# Side-chain changes in a minibinder against a bacterial FMN reductase-like protein

The starting design was a 66-residue, three-helix minibinder modelled against a bacterial NADPH-dependent FMN reductase-like domain-containing protein. Every structure and effect described here came from computational prediction of the interface, not from measurement.

Target sequence: MKTAVISYSLTGNNEALANSIAEELAVEHIRITEPKPRTMGSIVLDTIFNRTPQVQPMSSRLENYDLILFCGPVWLGQVATPLRAYLKYLKTDLRRYAFISISGGADGANTKLAGELKKRVGREPIALIDLHIADLLPPDPKPVRKDTSAYRISDGDIEKLTGTIVKTVREAISNWQ

Starting binder: SNYELIKAILVALRKHHAAYRGTGASRFFADLIKFFERELRRARGGDDISSLGEDLDDFLAANINL

A model of the two together, with the target as the first chain:
Amino acid sequence: MKTAVISYSLTGNNEALANSIAEELAVEHIRITEPKPRTMGSIVLDTIFNRTPQVQPMSSRLENYDLILFCGPVWLGQVATPLRAYLKYLKTDLRRYAFISISGGADGANTKLAGELKKRVGREPIALIDLHIADLLPPDPKPVRKDTSAYRISDGDIEKLTGTIVKTVREAISNWQ
Amino acid sequence: SNYELIKAILVALRKHHAAYRGTGASRFFADLIKFFERELRRARGGDDISSLGEDLDDFLAANINL
């Protein structure tokens, strides 16, 4: 089963995690880029006006793989907008996918994420791993948005999370065979 | 204009706030709606809102959760 990790990252957390996952699985890591730097205002506007930004590489790059591991943030309760084009590409394709994310989480869970992925791709992922930075921080005092937005995952965080993620993905692959 | 832009943004935000009730995004949408409602009231009261872009950037830097 030819597998790739495809990632988008604003703060670097998802890129670091994606790179570690790709190294552990010994698979290619494809990084999504945008022609313009992403601003916080543009995140809000693209999200609320349902816009899909221009991204590189072309979505046809995914045709080389049987399994796609998405790794990117959840913005405003939704899949980050740079991932939309690739999820849409899979809708016309029978490739399997997983979705991995580390994002803030200070205000609660992304309870609509699974439904959004199913709608965008037309099928459920083999694994959905929605991680929250708030869960990496000391619980007292309880983390707020400022704390989670400022946090950059450590080498220790990456090692621990990668181990759990790879185990979950390998189990999901085994269950589909 | 900033006034008309705020009105359009509020329509979209209210729709998203309703759709994402009970999720971790709900509080952020509510806070952002309050920000834009305040700016709209300021404009209706004759205040200058030409700094809207900078004020939004300040709000997002302190409040957005990514």

The binder's first helix lay against target L45, I48 and F49 and reached Q78 and K112. Its second helix covered target V44 and L76 and formed a salt bridge with R145. Its third helix met target M40 and V44, while its tail extended to target L10, T148 and S149. Each mutant was built from, and compared with, the best design so far, called the incumbent.

## 1. I64V

In the binder's tail, I64 rested on target M40 and hydrogen-bonded through its backbone to S149. Valine was predicted to be tolerated but was not kept. It only grazed target W75 and S149, while binder L66 took over the M40 contact, perhaps compensating.

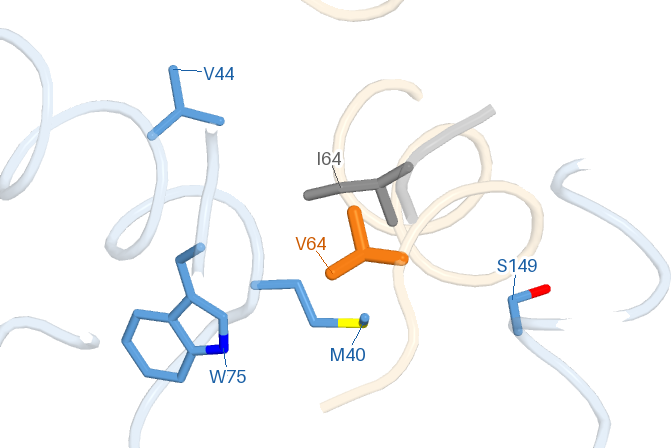
I64V, with the old side chain in gray, the new in orange, and target M40, V44, W75 and S149 in blue. Dashes in these pictures mark polar contacts in a single prediction; some don't hold up in repeat predictions, and the text doesn't count them.

## 2. T23Y, L60K and L66W

Binder T23, in the first loop, touched target K112; L60, in helix 3, met M40 and V44; and terminal L66 met L10. Computed binding went down, and the changes were discarded. Tryptophan added target M40, I43 and W75, and tyrosine added T111, but lysine lost V44, and binder G24 lost its backbone bond to target A109. A charge beside a hydrophobic patch may have been costly, although no change was isolated.

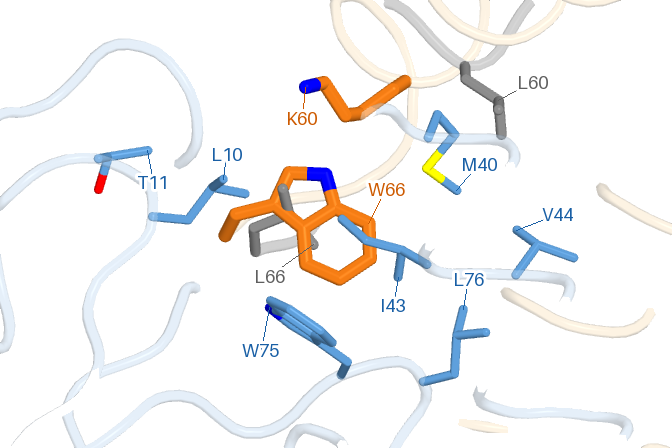
L66W and L60K with target L10, M40, I43, V44 and W75.

## 3. A12I, F29E and L66E

Binder A12 lay against target I48 and F49, F29 against L76, and L66 against L10. The modelled interface held level, so the incumbent stayed. Isoleucine kept alanine's partners, and E29 nearly lost L76, while E66 hydrogen-bonded to the target backbone from L10 to N14. These polar gains may have offset the lost aromatic packing.

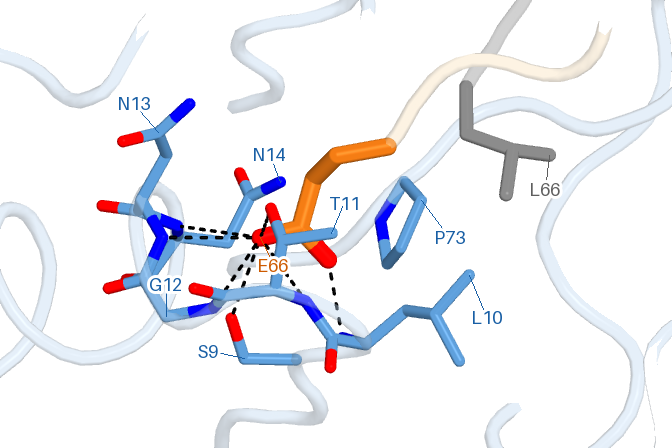
L66E with target residues S9 to N14 and P73.

## 4. I9S

In binder helix 1, I9 pressed against target L45 and F49. Serine was predicted to boost binding, and this mutant became the incumbent. Serine itself made little contact, but binder L5 and A8 now reached target F49, and binder L56 reached G41. Removing a bulky side chain probably let the surrounding surface settle against the target helix.

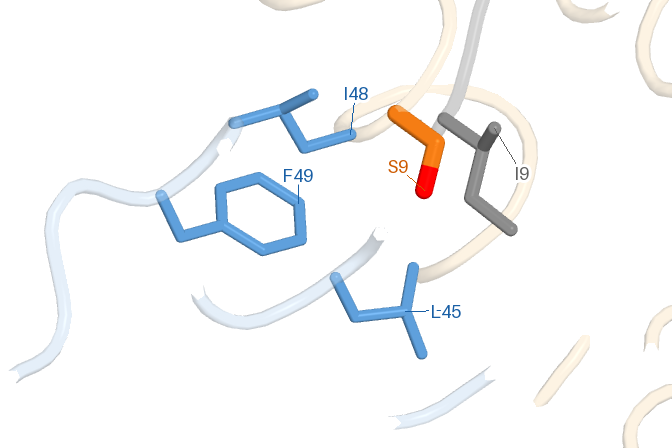
I9S with target L45, I48 and F49.

## 5. A12K

One turn along, binder A12 faced target I48 and F49. Lysine left computed binding about the same and was not adopted. It touched both residues, presumably using its hydrocarbon stem while leaving the charge exposed.

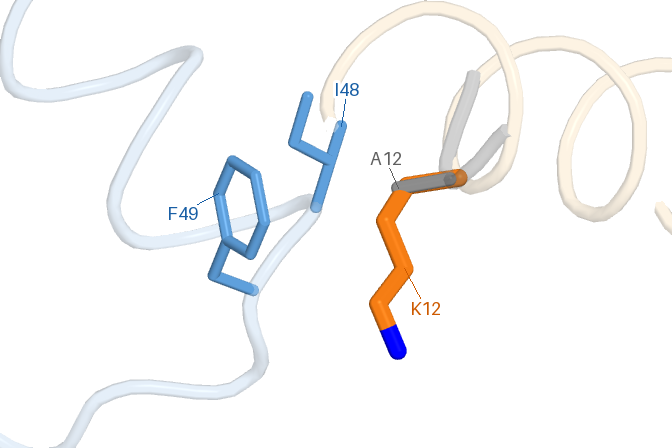
A12K with target I48 and F49.

## 6. F28Y, F29Y and N65E

In binder helix 2, F28 touched target L76 and R145, and F29 touched L76; in the tail, N65 touched S149. The modelled interface improved, and all three changes were carried forward. Both rings kept their partners, and Y29 added hydrogen bonds to target Q78 and the L76 backbone. E65 bonded to target T148 and the S149 backbone. Adding polar bonds without sacrificing packing may have helped, but no single change could be credited.

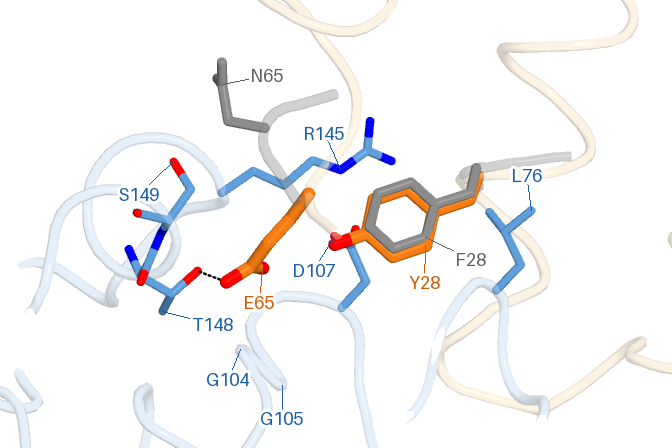
N65E and F28Y with target L76, G104, R145, T148 and S149.

## 7. R38K

Binder R38, in helix 2, had no persistent target contact. The change was predicted to be neutral and was set aside. Lysine also stayed clear of the target, which likely explained the result.

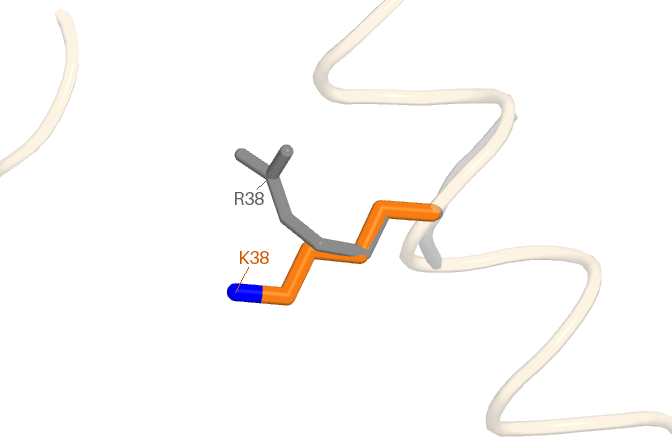
R38K, with no target residue near enough to draw.

## 8. Y28H

Binder Y28 leaned on target L76 and R145. Histidine was expected neither to help nor to hurt, and tyrosine stayed. The smaller ring kept both contacts, suggesting that several flat side chains could serve here.

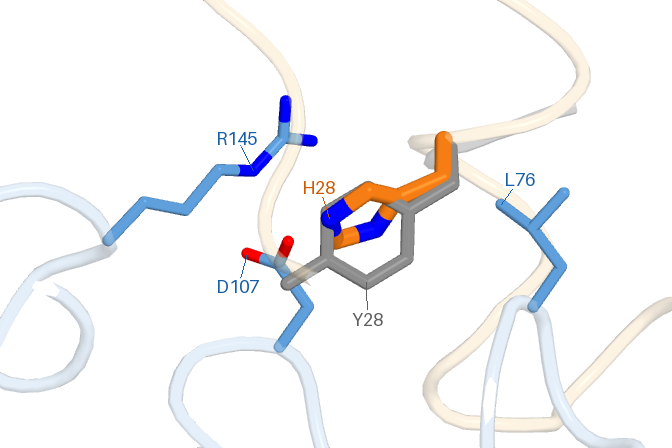
Y28H with target L76, D107 and R145.

## 9. E65D

Binder E65 touched target G104 and hydrogen-bonded to T148 and the S149 backbone. With aspartate, computed binding hardly moved, and the incumbent remained. The shorter acid lost G104 and the S149 bond but kept the T148 bond and met target R145, apparently an even exchange.

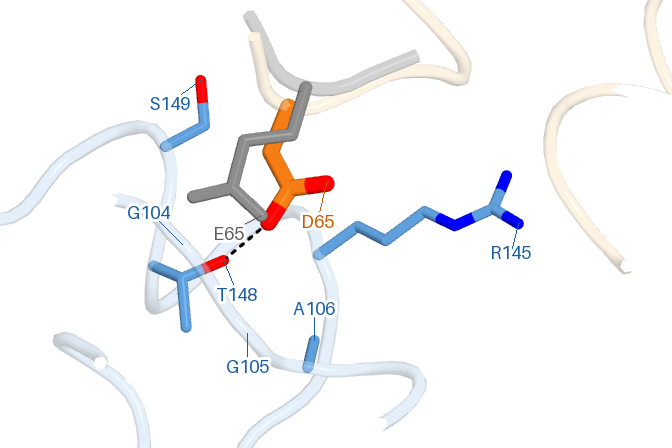
E65D with target G104, R145, T148 and S149.

## 10. A25I

At the start of binder helix 2, A25 sat against target L76. Isoleucine was predicted to be tolerated, without displacing the incumbent. Its contact shifted to target G77, whose backbone also gained a bond from binder Y20. Loss of the bond between binder G24 and target A109 may have cancelled any gain.

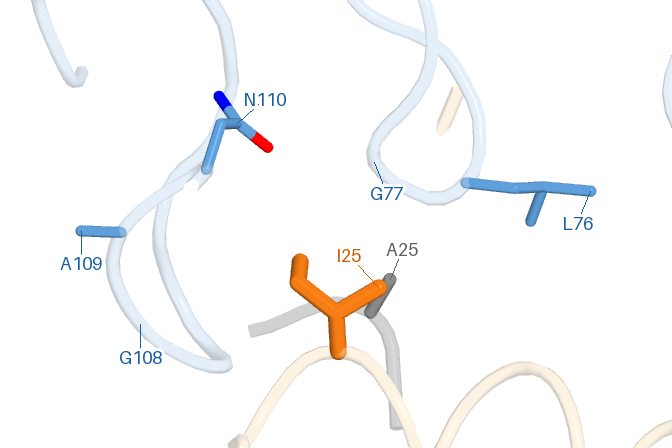
A25I with target L76, G77 and A109.

## 11. H16I

In helix 1, binder H16 touched target I48 and hydrogen-bonded to Q78. The modelled interface fared about equally with isoleucine, and histidine was retained. Only the I48 contact survived, suggesting that this hydrogen bond was dispensable.

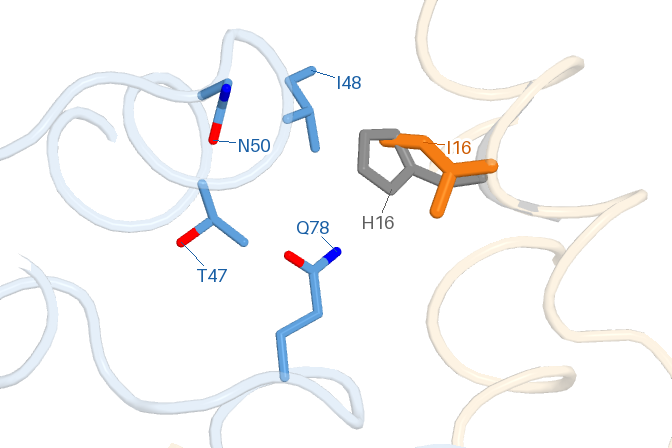
H16I with target T47, I48, N50 and Q78.

## 12. Y20L, A25Y and Y29L

Binder Y20 covered target G77, Q78 and K112; A25 touched L76; and Y29 bonded to Q78 and the L76 backbone. Together the changes left computed binding level, and none was kept. Both leucines gave up contacts, whereas Y25 spread across target V74, L76, G77, A109 and N110. The new ring may have compensated for those removed.

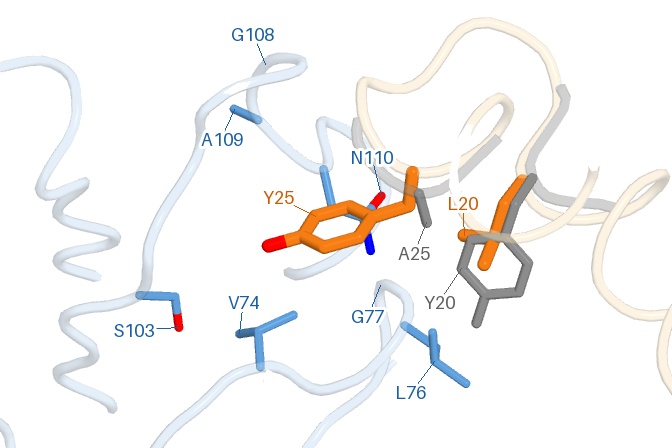
A25Y and Y20L with target V74, L76, G77, A109 and N110.

## 13. L60V

Binder L60 lay against target M40 and V44. Valine was predicted to be advantageous and entered the incumbent. It preserved both contacts, and binder Y28 gained a hydrogen bond to target D107. A shorter hydrophobic side chain perhaps allowed better seating, although the local contacts did not explain the gain.

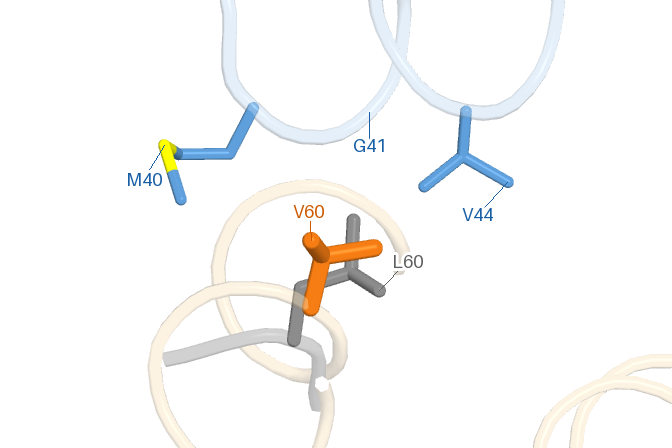
L60V with target M40, G41 and V44.

## 14. R27A

In helix 2, binder R27 formed a salt bridge with target D107. Removing it was predicted to make little difference, and arginine stayed. Alanine only brushed target D107 and R145. The bridge may have been worth little because that nearby target arginine also repelled R27.

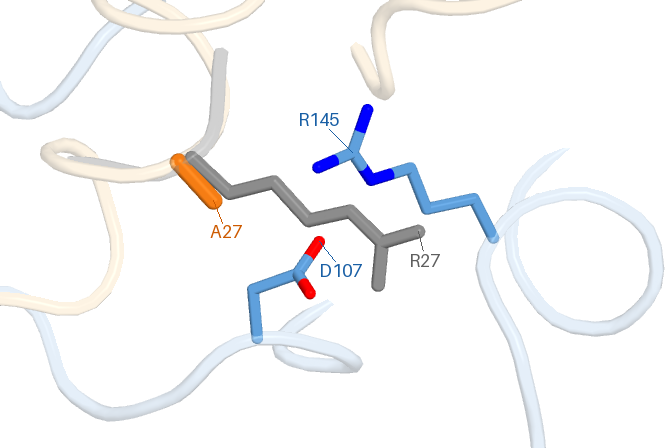
R27A with target D107 and R145.

## 15. L56S

In helix 3, binder L56 nestled against target G41 and L45. Computed binding went down sharply, and the mutant was rejected. Serine made no lasting target contact, binder D57 lost its bond to the G41 backbone, and binder L5 left target F49. Leucine probably filled the space over the glycine and steadied the neighbouring contacts, which a small polar residue could not do.

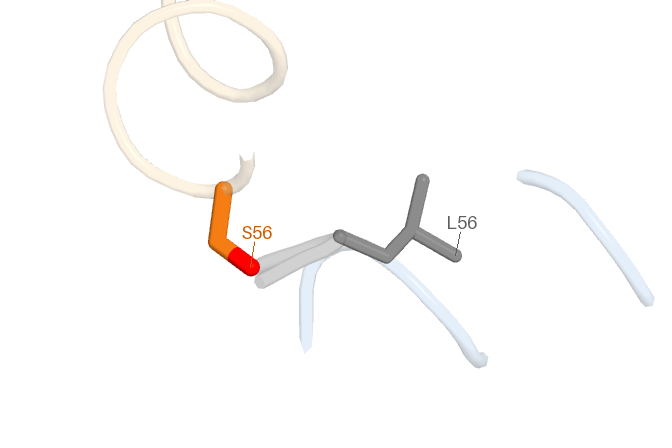
L56S, with the old binder laid onto the new pose and no target residue near enough to draw.

## 16. S9A

Binder S9 lightly touched target L45, I48 and F49. Alanine was predicted to be tolerated but was not adopted. It likewise skimmed I48 and F49, suggesting that small size, more than the hydroxyl, explained serine's advantage over isoleucine.

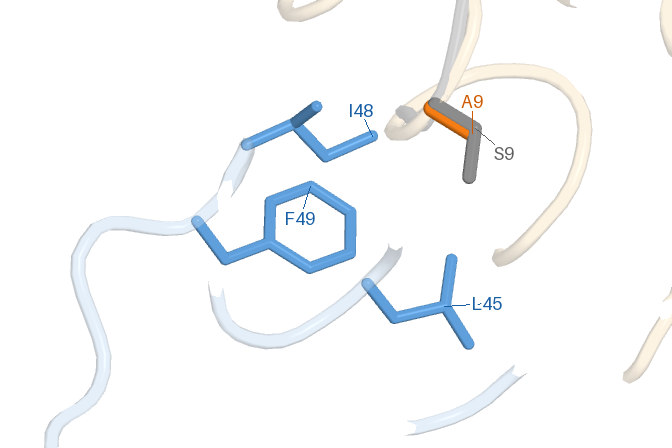
S9A with target L45, I48 and F49.

## 17. L13Y, L32M and I64A

Binder L13 met target I48, L32 spanned V44 and L76, and I64 grazed L76 and R145. The modelled interface deteriorated, so the incumbent stood. Tyrosine kept I48 and alanine brushed target S149, but methionine held no steady contact, and binder Y28 lost its links to target D107 and R145. Lost packing at position 32 was a plausible cause, though inseparable from the other changes.

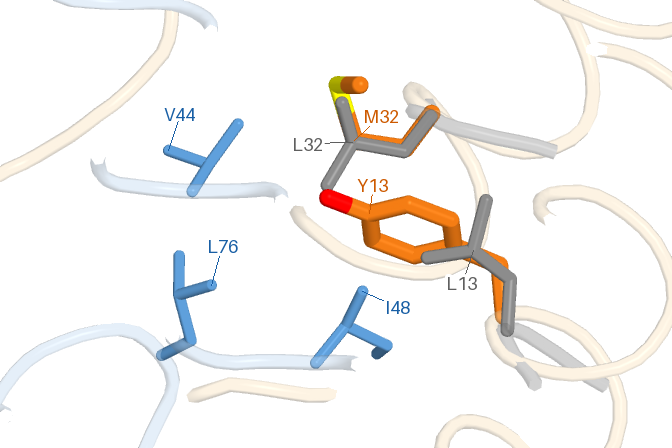
L13Y and L32M with target V44, I48 and L76.

## The best design and what the predictions favored

The best design was mutant 13, carrying I9S, F28Y, F29Y, L60V and N65E. Its computed binding was far better than that of the start, and its interface was predicted with confidence.

Final binder: SNYELIKASLVALRKHHAAYRGTGASRYYADLIKFFERELRRARGGDDISSLGEDLDDFVAANIEL

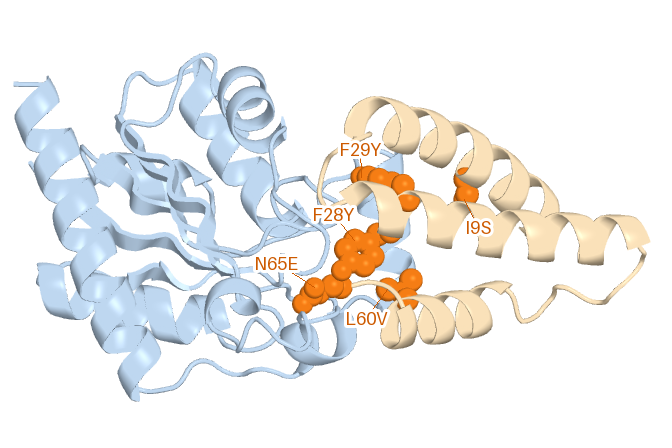
The final complex, with the target in pale blue, the binder in pale orange, and side chains differing from the start as orange spheres.

The predictions favored a closely fitted hydrophobic surface against the target helix from M40 to F49. On the binder, this meant leucine at 56, valine rather than leucine at 60, and a small serine or alanine at 9, with L13 and L32 completing the face.

Against the target's L76 loop and its R145 to S149 region, they favored binder Y28, Y29 and E65 as a set, combining ring packing with hydrogen bonds. Histidine at 28 or aspartate at 65 served about as well, and binder positions 12, 16, 25, 27, 38 and 64 each accepted a substitution.

The clearest thing to avoid was a small polar residue at binder position 56. The predictions also disfavored the combinations containing lysine at 60 or methionine at 32, although neither change was tested alone.